The target is a HicB family antitoxin from a type II toxin-antitoxin system in Phyllobacteriaceae, possibly a single domain of it. The site combines exposed strands with a neighboring helix and loop, and the binder is a nanobody. All structures and binding effects described here are calculated, and none has been measured.

Target sequence: MRIEHVALIHRLEDRRFRVSFPDVPQCIGTGGTPRRAVRSGRAALRKHIDSCVRRGSQLPVRSCFGPDIGDAFAMVFIAVECRERGGPTDGDPRTR

Starting nanobody: EVQLVESGGGLVQPGGSLRLSCAASDYTSSDYDSGWYRQAPGKGREFVAAILSSGSIYYADSVKGRFTISRDNSKNTVYLQMNSLRAEDTAVYYCAAYDTGDGFDFYWGQGTQVTVSS

The predicted pose of the binder on its target:
Amino acid sequence: MRIEHVALIHRLEDRRFRVSFPDVPQCIGTGGTPRRAVRSGRAALRKHIDSCVRRGSQLPVRSCFGPDIGDAFAMVFIAVECRERGGPTDGDPRTR
Amino acid sequence: EVQLVESGGGLVQPGGSLRLSCAASDYTSSDYDSGWYRQAPGKGREFVAAILSSGSIYYADSVKGRFTISRDNSKNTVYLQMNSLRAEDTAVYYCAAYDTGDGFDFYWGQGTQVTVSS
Repeated sequence: MRIEHVALIHRLEDRRFRVSFPDVPQCIGTGGTPRRAVRSGRAALRKHIDSCVRRGSQLPVRSCFGPDIGDAFAMVFIAVECRERGGPTDGDPRTR
Repeated sequence: EVQLVESGGGLVQPGGSLRLSCAASDYTSSDYDSGWYRQAPGKGREFVAAILSSGSIYYADSVKGRFTISRDNSKNTVYLQMNSLRAEDTAVYYCAAYDTGDGFDFYWGQGTQVTVSS
């Protein structure tokens, strides 16, 4: 299952980049290049989504939060694959 | 290198329609996402619509139901059909293309003016 979230990329004063997700504020990525920051942010998002799936929690609500990109370097959509492992949770009443 | 060329902007009356086009000069990869942004005088740029390489489509709330984004991969062109235009839609509209996979390529077009006025 493919999951996509909007991300903002900001250039920091030390020439580093920060990736943040308006809909998932606990997920942050940083790096010395936009590519590294995006990779870092995607890893954080994947861990968070995997945790939500494992716990049976609701996934973050997707929205176009903050359409004004202001001084952001870029606004992009970052995707993760949610691994749907077949197993004991199929037909589990607690996942309804 | 990729160049994005917008066309289709112009002057239109409230309630009218325009179709914007964004043609890419030099890429055919399905790994690129595309989008439209706009900037009104005295305001920051804002997101309008996106169509991702996955086929996912997103709209800003202010345009949902009135604007439609689409893509013709055979022409490397992304379209924005704008219906029921309002004065508040007046802006320079920018096309963007980007890939967040293994490489980060981000391109802006030069923009096309859309003016909605009586």

Numbering runs sequentially along each chain, without an antibody scheme. At the start, the nanobody's framework lies against target P67, I69 and M75. CDR2 covers target F77 and hydrogen-bonds to E4 and R62, while CDR3 reaches target V76 and the helix carrying R35 and R42. Every substitution is in the nanobody, and each variant is built on and compared with the best design so far, called the template.

G101→S + D102→R + F104→Y + F106→Q scores below the template. No reliable complex is predicted, so only the old contacts offer clues. Binder F104 sits against target I9, P34, R35, V38 and V76, a mostly nonpolar patch that may not suit a hydroxyl. The new R102 also puts a positive charge where the binder meets target R35.

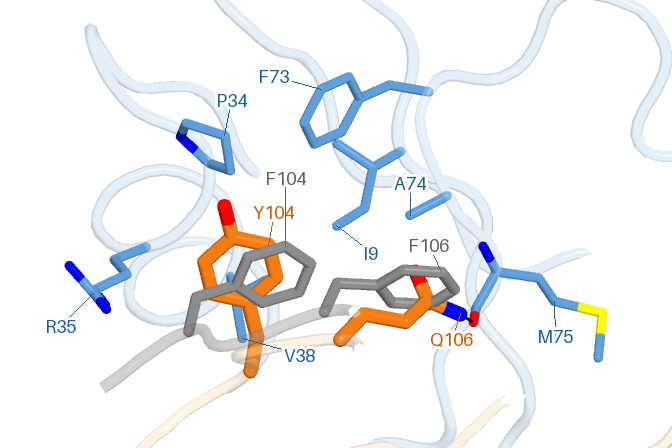
F104→Y and F106→Q near target I9, P34, V38 and A74, with old side chains gray, new ones orange and target residues blue. Here and below, any dashes link polar atoms that lie close in one sampled model; the discussion ignores those that don't recur across predictions.

With A50→G + Y58→W + T100→Y, predicted affinity falls, and the pose is again uncertain. Glycine removes the methyl group that touches target F77, tryptophan lacks the hydroxyl suited to bonding with target E4 and R62, and tyrosine adds bulk beside target V76. Any of these could contribute.

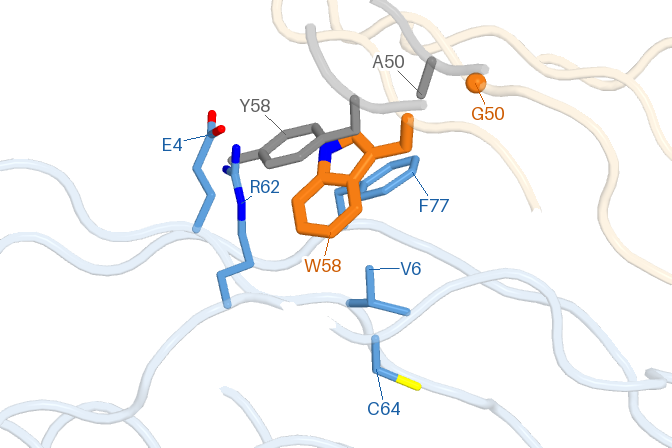
Y58→W and A50→G beside target E4, R62 and F77.

L52→Y + Y58→F + G101→Q is strongly disfavored by the calculation, which cannot place the nanobody with confidence. In the template, binder L52 rests against target E4 and F77, and an aromatic ring may fit that space poorly. Position 58 loses its hydroxyl at the same time.

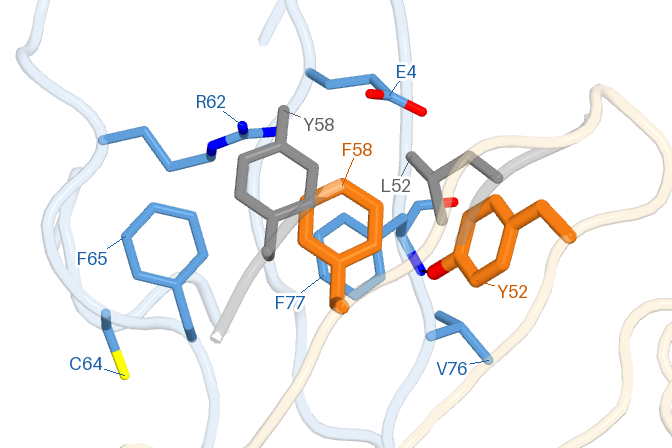
Y58→F and L52→Y near target E4, R62 and F77.

For S53→R + G101→A, predicted affinity rises. Glycine 101 only grazes target R42, whereas alanine makes a backbone hydrogen bond to it, perhaps by stiffening CDR3. Binder T100 gains packing on target V38 and I78, and binder D105 forms a salt bridge with target R35 as D102 loses its backbone bond there. R53, previously a serine without steady contact, lands near the like charge of target R2 and has no obvious benefit. Both substitutions enter the template.

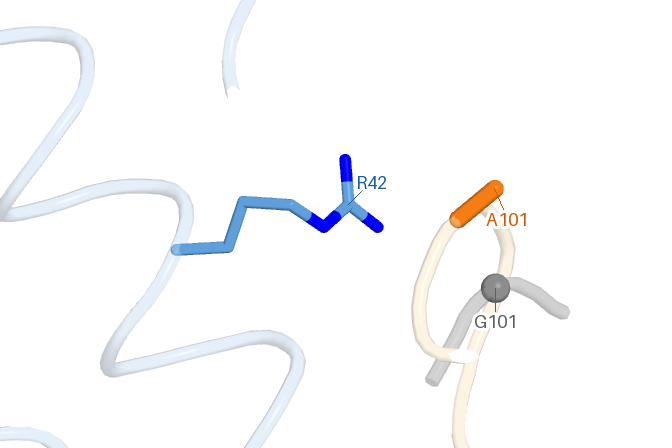
G101→A next to target R42.

The predicted effect of S56→K + Y59→F + Y98→F + F106→Y is negative. K56 turns a hydrogen bond with target E4 into a salt bridge, but binder S54 loses its contacts with target R2 and E4, so one attractive pair may come at a neighbor's expense. F98 keeps target V76 but loses the tyrosine's packing and hydrogen bond at F77. Contacts at 59 and 106 are unchanged.

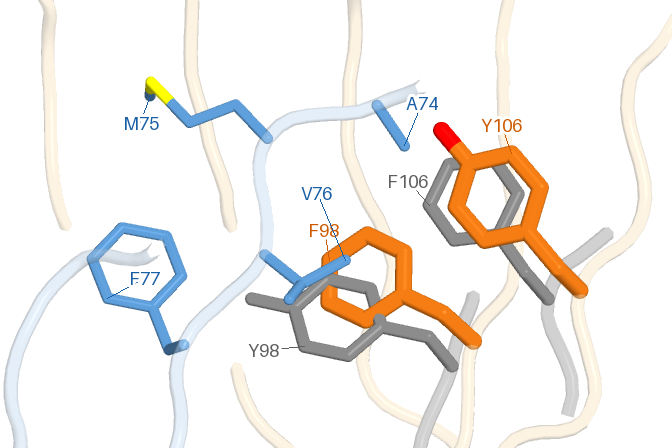
Y98→F and F106→Y along target A74, M75, V76 and F77.

S29→F + Y58→F + Y98→D + D102→R is predicted to be harmful. F58 packs against target R62, F65 and F77 but cannot make the hydrogen bonds to E4 and R62. D98 lets go of target F77, and the bond to target R42 passes from binder A101 to T100. Position 29 stays off the interface and 102 remains marginal, so the lost CDR2 bonds are one plausible cost.

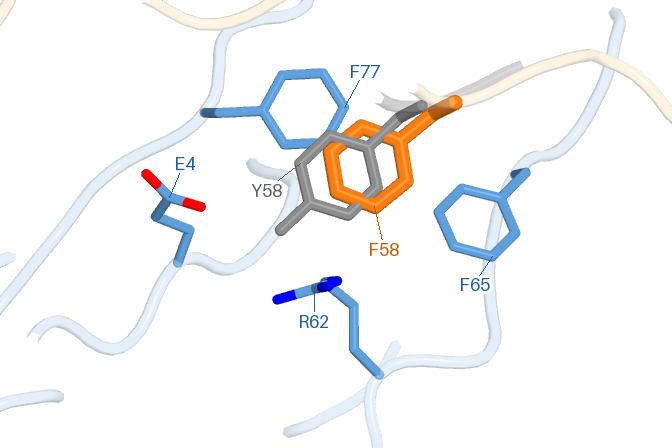
Y58→F among target E4, R62, F65 and F77.

R53→Q + Y58→V + T100→L + F104→I scores far below the template, with no dependable pose. It removes two aromatic rings, one over target F77 and the other against target I9, P34 and V38. Smaller branched side chains probably cannot cover those surfaces, and leucine may crowd the spot that T100 fills beside target V76.

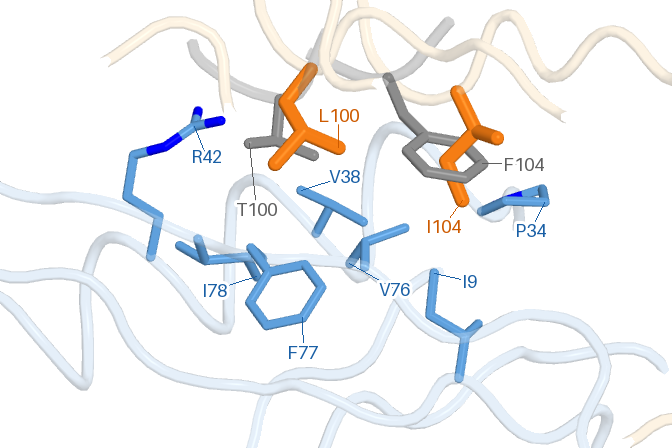
F104→I and T100→L near target I9, P34, V38, R42 and V76.

The calculation disfavors Y98→I + A101→K + G103→F. F103 gains packing on target V38 and V76, which glycine lacks. However, I98 no longer reaches target F77, and K101 loses the bond to target R42, whose charge may repel it. Binder L52 and S54 also slip off target E4, suggesting that a CDR3 change can disturb the other side of the interface.

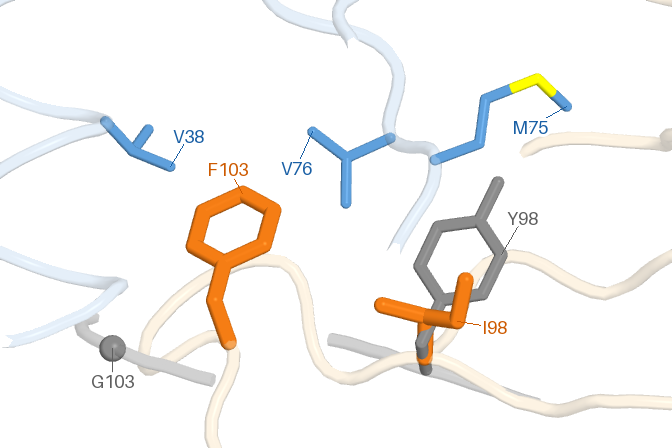
G103→F and Y98→I near target V38, M75 and V76, with the old binder laid onto the new pose.

Predicted affinity drops with I57→T + Y58→W. Neither residue at 57 holds a steady contact here. The indole at 58 spreads over target R62, S63, C64 and F77, but in this pose the extra packing apparently does not repay the tyrosine's hydrogen bonds to E4 and R62.

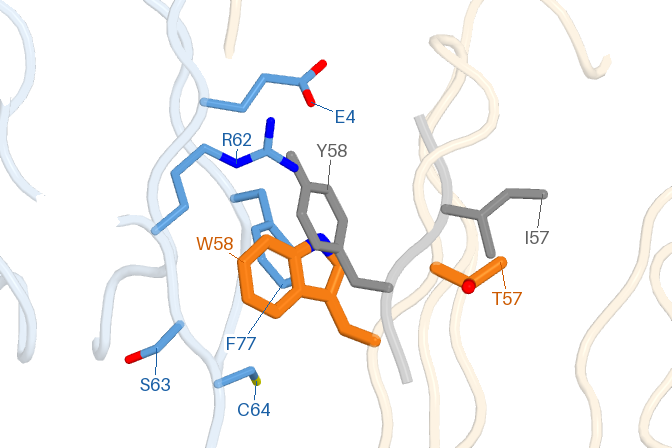
Y58→W and I57→T near target E4, R62, S63, C64 and F77.

Y58→W + Y98→D + T100→V + F106→Q scores above the template. This time W58 packs on the strand residues E4 and H5 of the target, as well as R62 and F77. V100, about the size of threonine, keeps target V76 and makes a backbone bond to R42, though it gives up the contacts with V38, F77 and I78. D98 and Q106 only brush the strand that their aromatic predecessors covered, and the binder D105 salt bridge disappears.

The contacts do not fully explain the gain. Three of these substitutions have already appeared in disfavored variants, so context seems to matter, and no single one can take the credit. All four are carried forward.

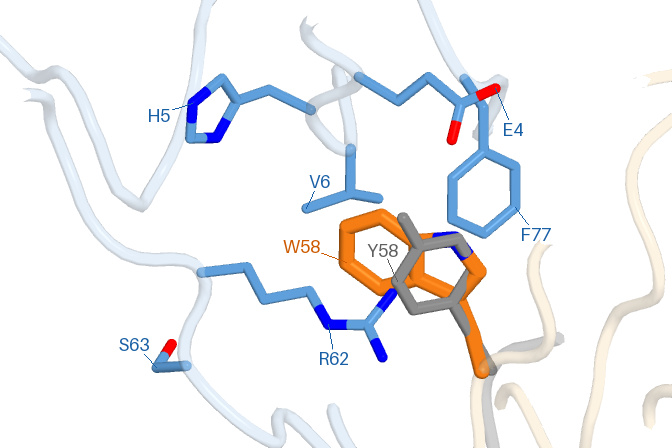
Y58→W against target E4, H5, V6, R62 and F77.

L52→F + S56→K + V100→I + D102→Y has a strongly negative predicted effect and yields no trustworthy pose. All four side chains grow. The originals at 52 and 56 sit against target E4, and those at 100 and 102 make backbone bonds to the target helix, so crowding at either place is a reasonable guess.

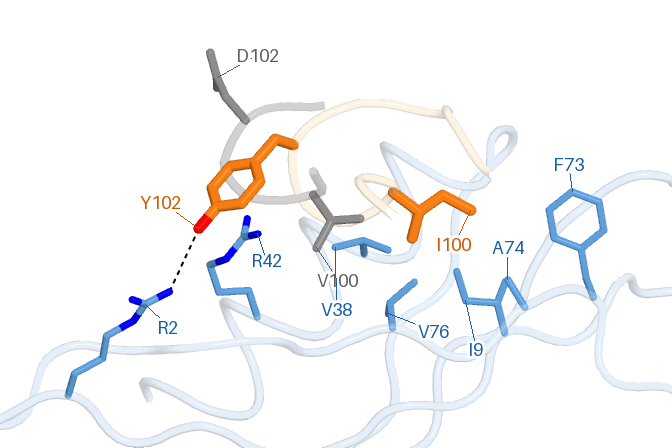
V100→I and D102→Y near target V38, R42 and V76.

With S56→V + Y59→P + D102→S + Q106→N, predicted affinity falls sharply and the placement is unresolved. Valine cannot supply the serine hydroxyl that bonds to target E4. Binder Y59 hardly contacts the target, but proline could distort the strand directly after W58. The changes at 102 and 106 cannot be judged separately.

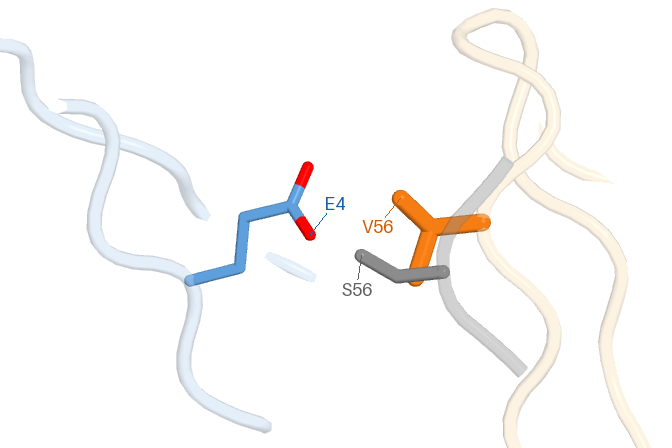
S56→V beside target E4.

D33→S + L52→R + R53→W scores far lower than the template. R52 forms a salt bridge with target E4, but it abandons the leucine's packing on F77 and brings a positive charge close to target R2. Binder S33 picks up F77, binder D31 pairs with R2, and W53 finds no steady partner. The new contacts seem a poor exchange for the nonpolar fit of leucine.

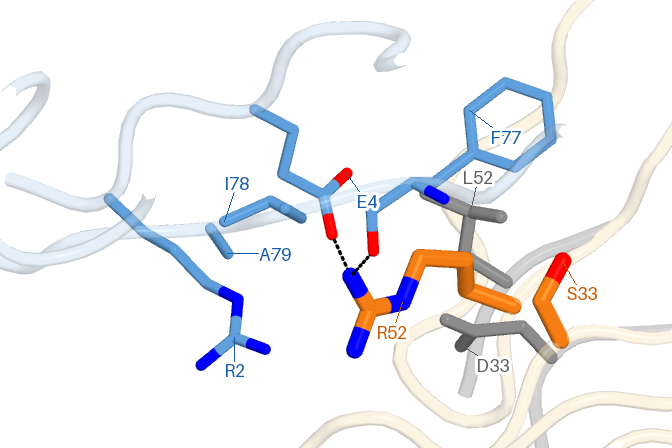
L52→R and D33→S near target R2, E4 and F77.

I57→T + D99→N is disfavored by the calculation. In the current template, the backbone of binder I57 bonds to target R62, and with T57 that contact becomes faint. Position 99 has no stable target contact either way, while binder R45 gains packing on target I69. Removing the charge at 99 might alter CDR3, but the contacts do not show this.

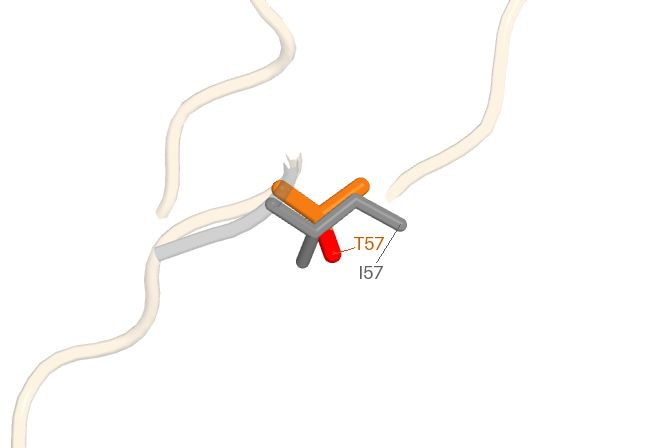
I57→T, with no target residue close enough to draw.

S34→M + I57→T is predicted to be harmless, scoring about level with the template, and is not retained. T57 now keeps the bond to target R62, so that backbone contact does not require isoleucine. Position 34 stays clear of the target as either serine or methionine.

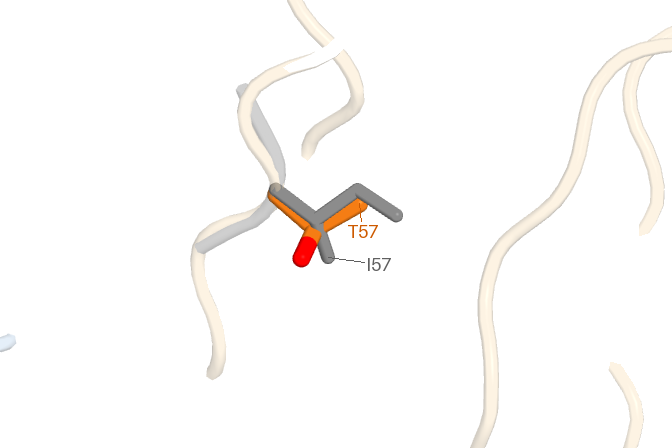
I57→T, shown without target residues because none is near enough.

Predicted affinity falls steeply for L52→I + S56→E, and no convincing complex emerges. Glutamate replaces a hydrogen-bond donor to target E4 with a like charge, which should repel. Isoleucine branches closer to the backbone than leucine and may fit less well against target E4 and F77.

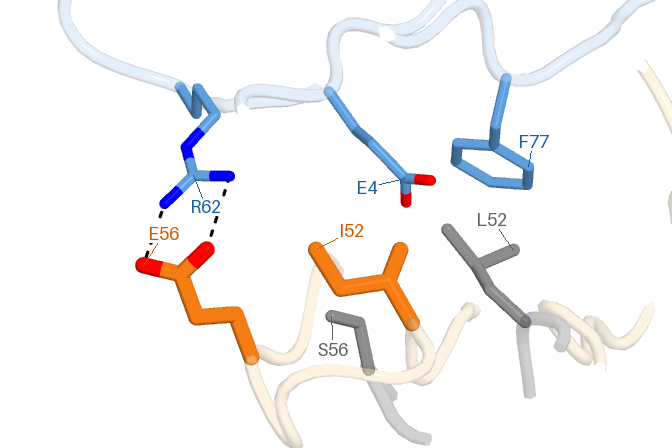
L52→I and S56→E near target E4, R62 and F77.

Y59→W + V100→Y + F104→M is predicted to be very harmful. M104 retains target P34 and R35 but loses I9, F73 and A74, so it no longer spans helix and strands as phenylalanine does. Y100 gives up both the backbone bond to target R42 and the packing on V76, while position 59 remains peripheral. Both CDR3 losses plausibly contribute.

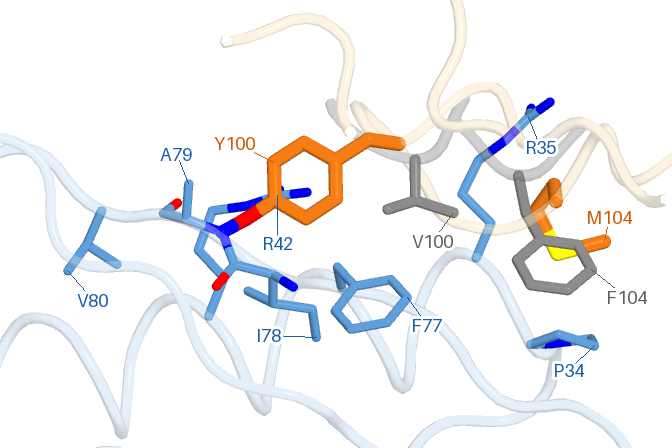
F104→M and V100→Y near target P34, R35, R42 and F77.

S29→F + S34→M + I57→T is favored by the calculation and becomes the template. Neither F29 nor M34 makes a steady target contact, and T57 keeps its bond to target R62. The gains lie elsewhere: binder R45 bonds to the backbone of target F73, F47 packs on target P67, and W58 reaches target V6. Since the other two substitutions were neutral together, S29→F makes the difference in this background, perhaps by reshaping CDR1, although it also appeared in a disfavored variant.

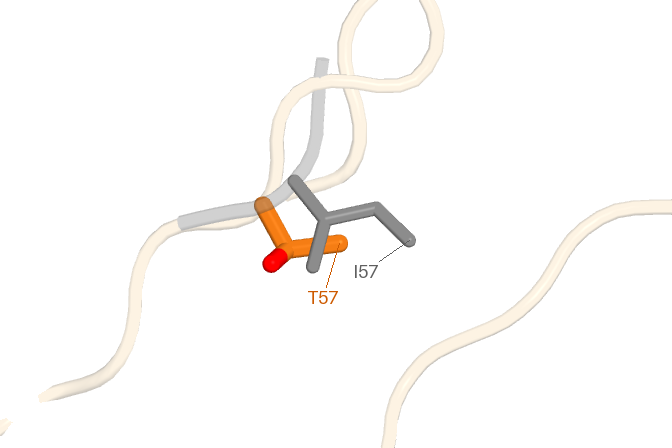
I57→T, which has no target residue within drawing range.

The best design overall carries S29→F + S34→M + S53→R + I57→T + Y58→W + Y98→D + T100→V + G101→A + F106→Q. It scores far above the starting nanobody, and its interface is predicted with confidence.

Final sequence: EVQLVESGGGLVQPGGSLRLSCAASDYTFSDYDMGWYRQAPGKGREFVAAILRSGSTWYADSVKGRFTISRDNSKNTVYLQMNSLRAEDTAVYYCAADDVADGFDQYWGQGTQVTVSS

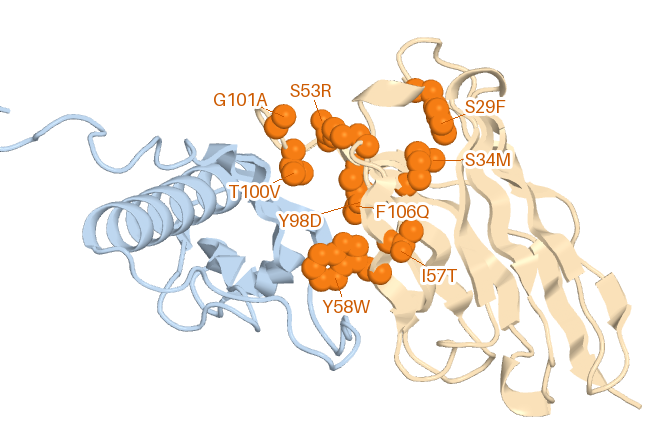
The final complex, with the target pale blue, the binder pale orange and side chains that differ from the start as orange spheres.

The predictions favor a binder that surrounds target F77 with nonpolar side chains, here F47, A50, L52 and an aromatic at 58. Tryptophan suits 58 in the company of the CDR3 substitutions that arrived with it. Target E4 is best met by the small hydroxyls of binder S54 and S56. In CDR3, a compact residue at 100 fits beside target V76 and R42, and phenylalanine at 104 bridges target I9, P34, R35, F73 and A74. Framework Y37, R45, F47, D61 and K64 hold the target stretch from C64 to M75, while the backbone at binder 57 engages target R62.

The calculations argue against replacing binder L52, S56 or F104, or enlarging position 100, since every variant that does so scores lower, though always with other substitutions present. Long positive side chains at 52 or 56 bring no predicted gain even when they pair with target E4. Positions 58 and 98, and residues off the interface, are best judged in combination, because the same substitution can appear in both favored and disfavored designs.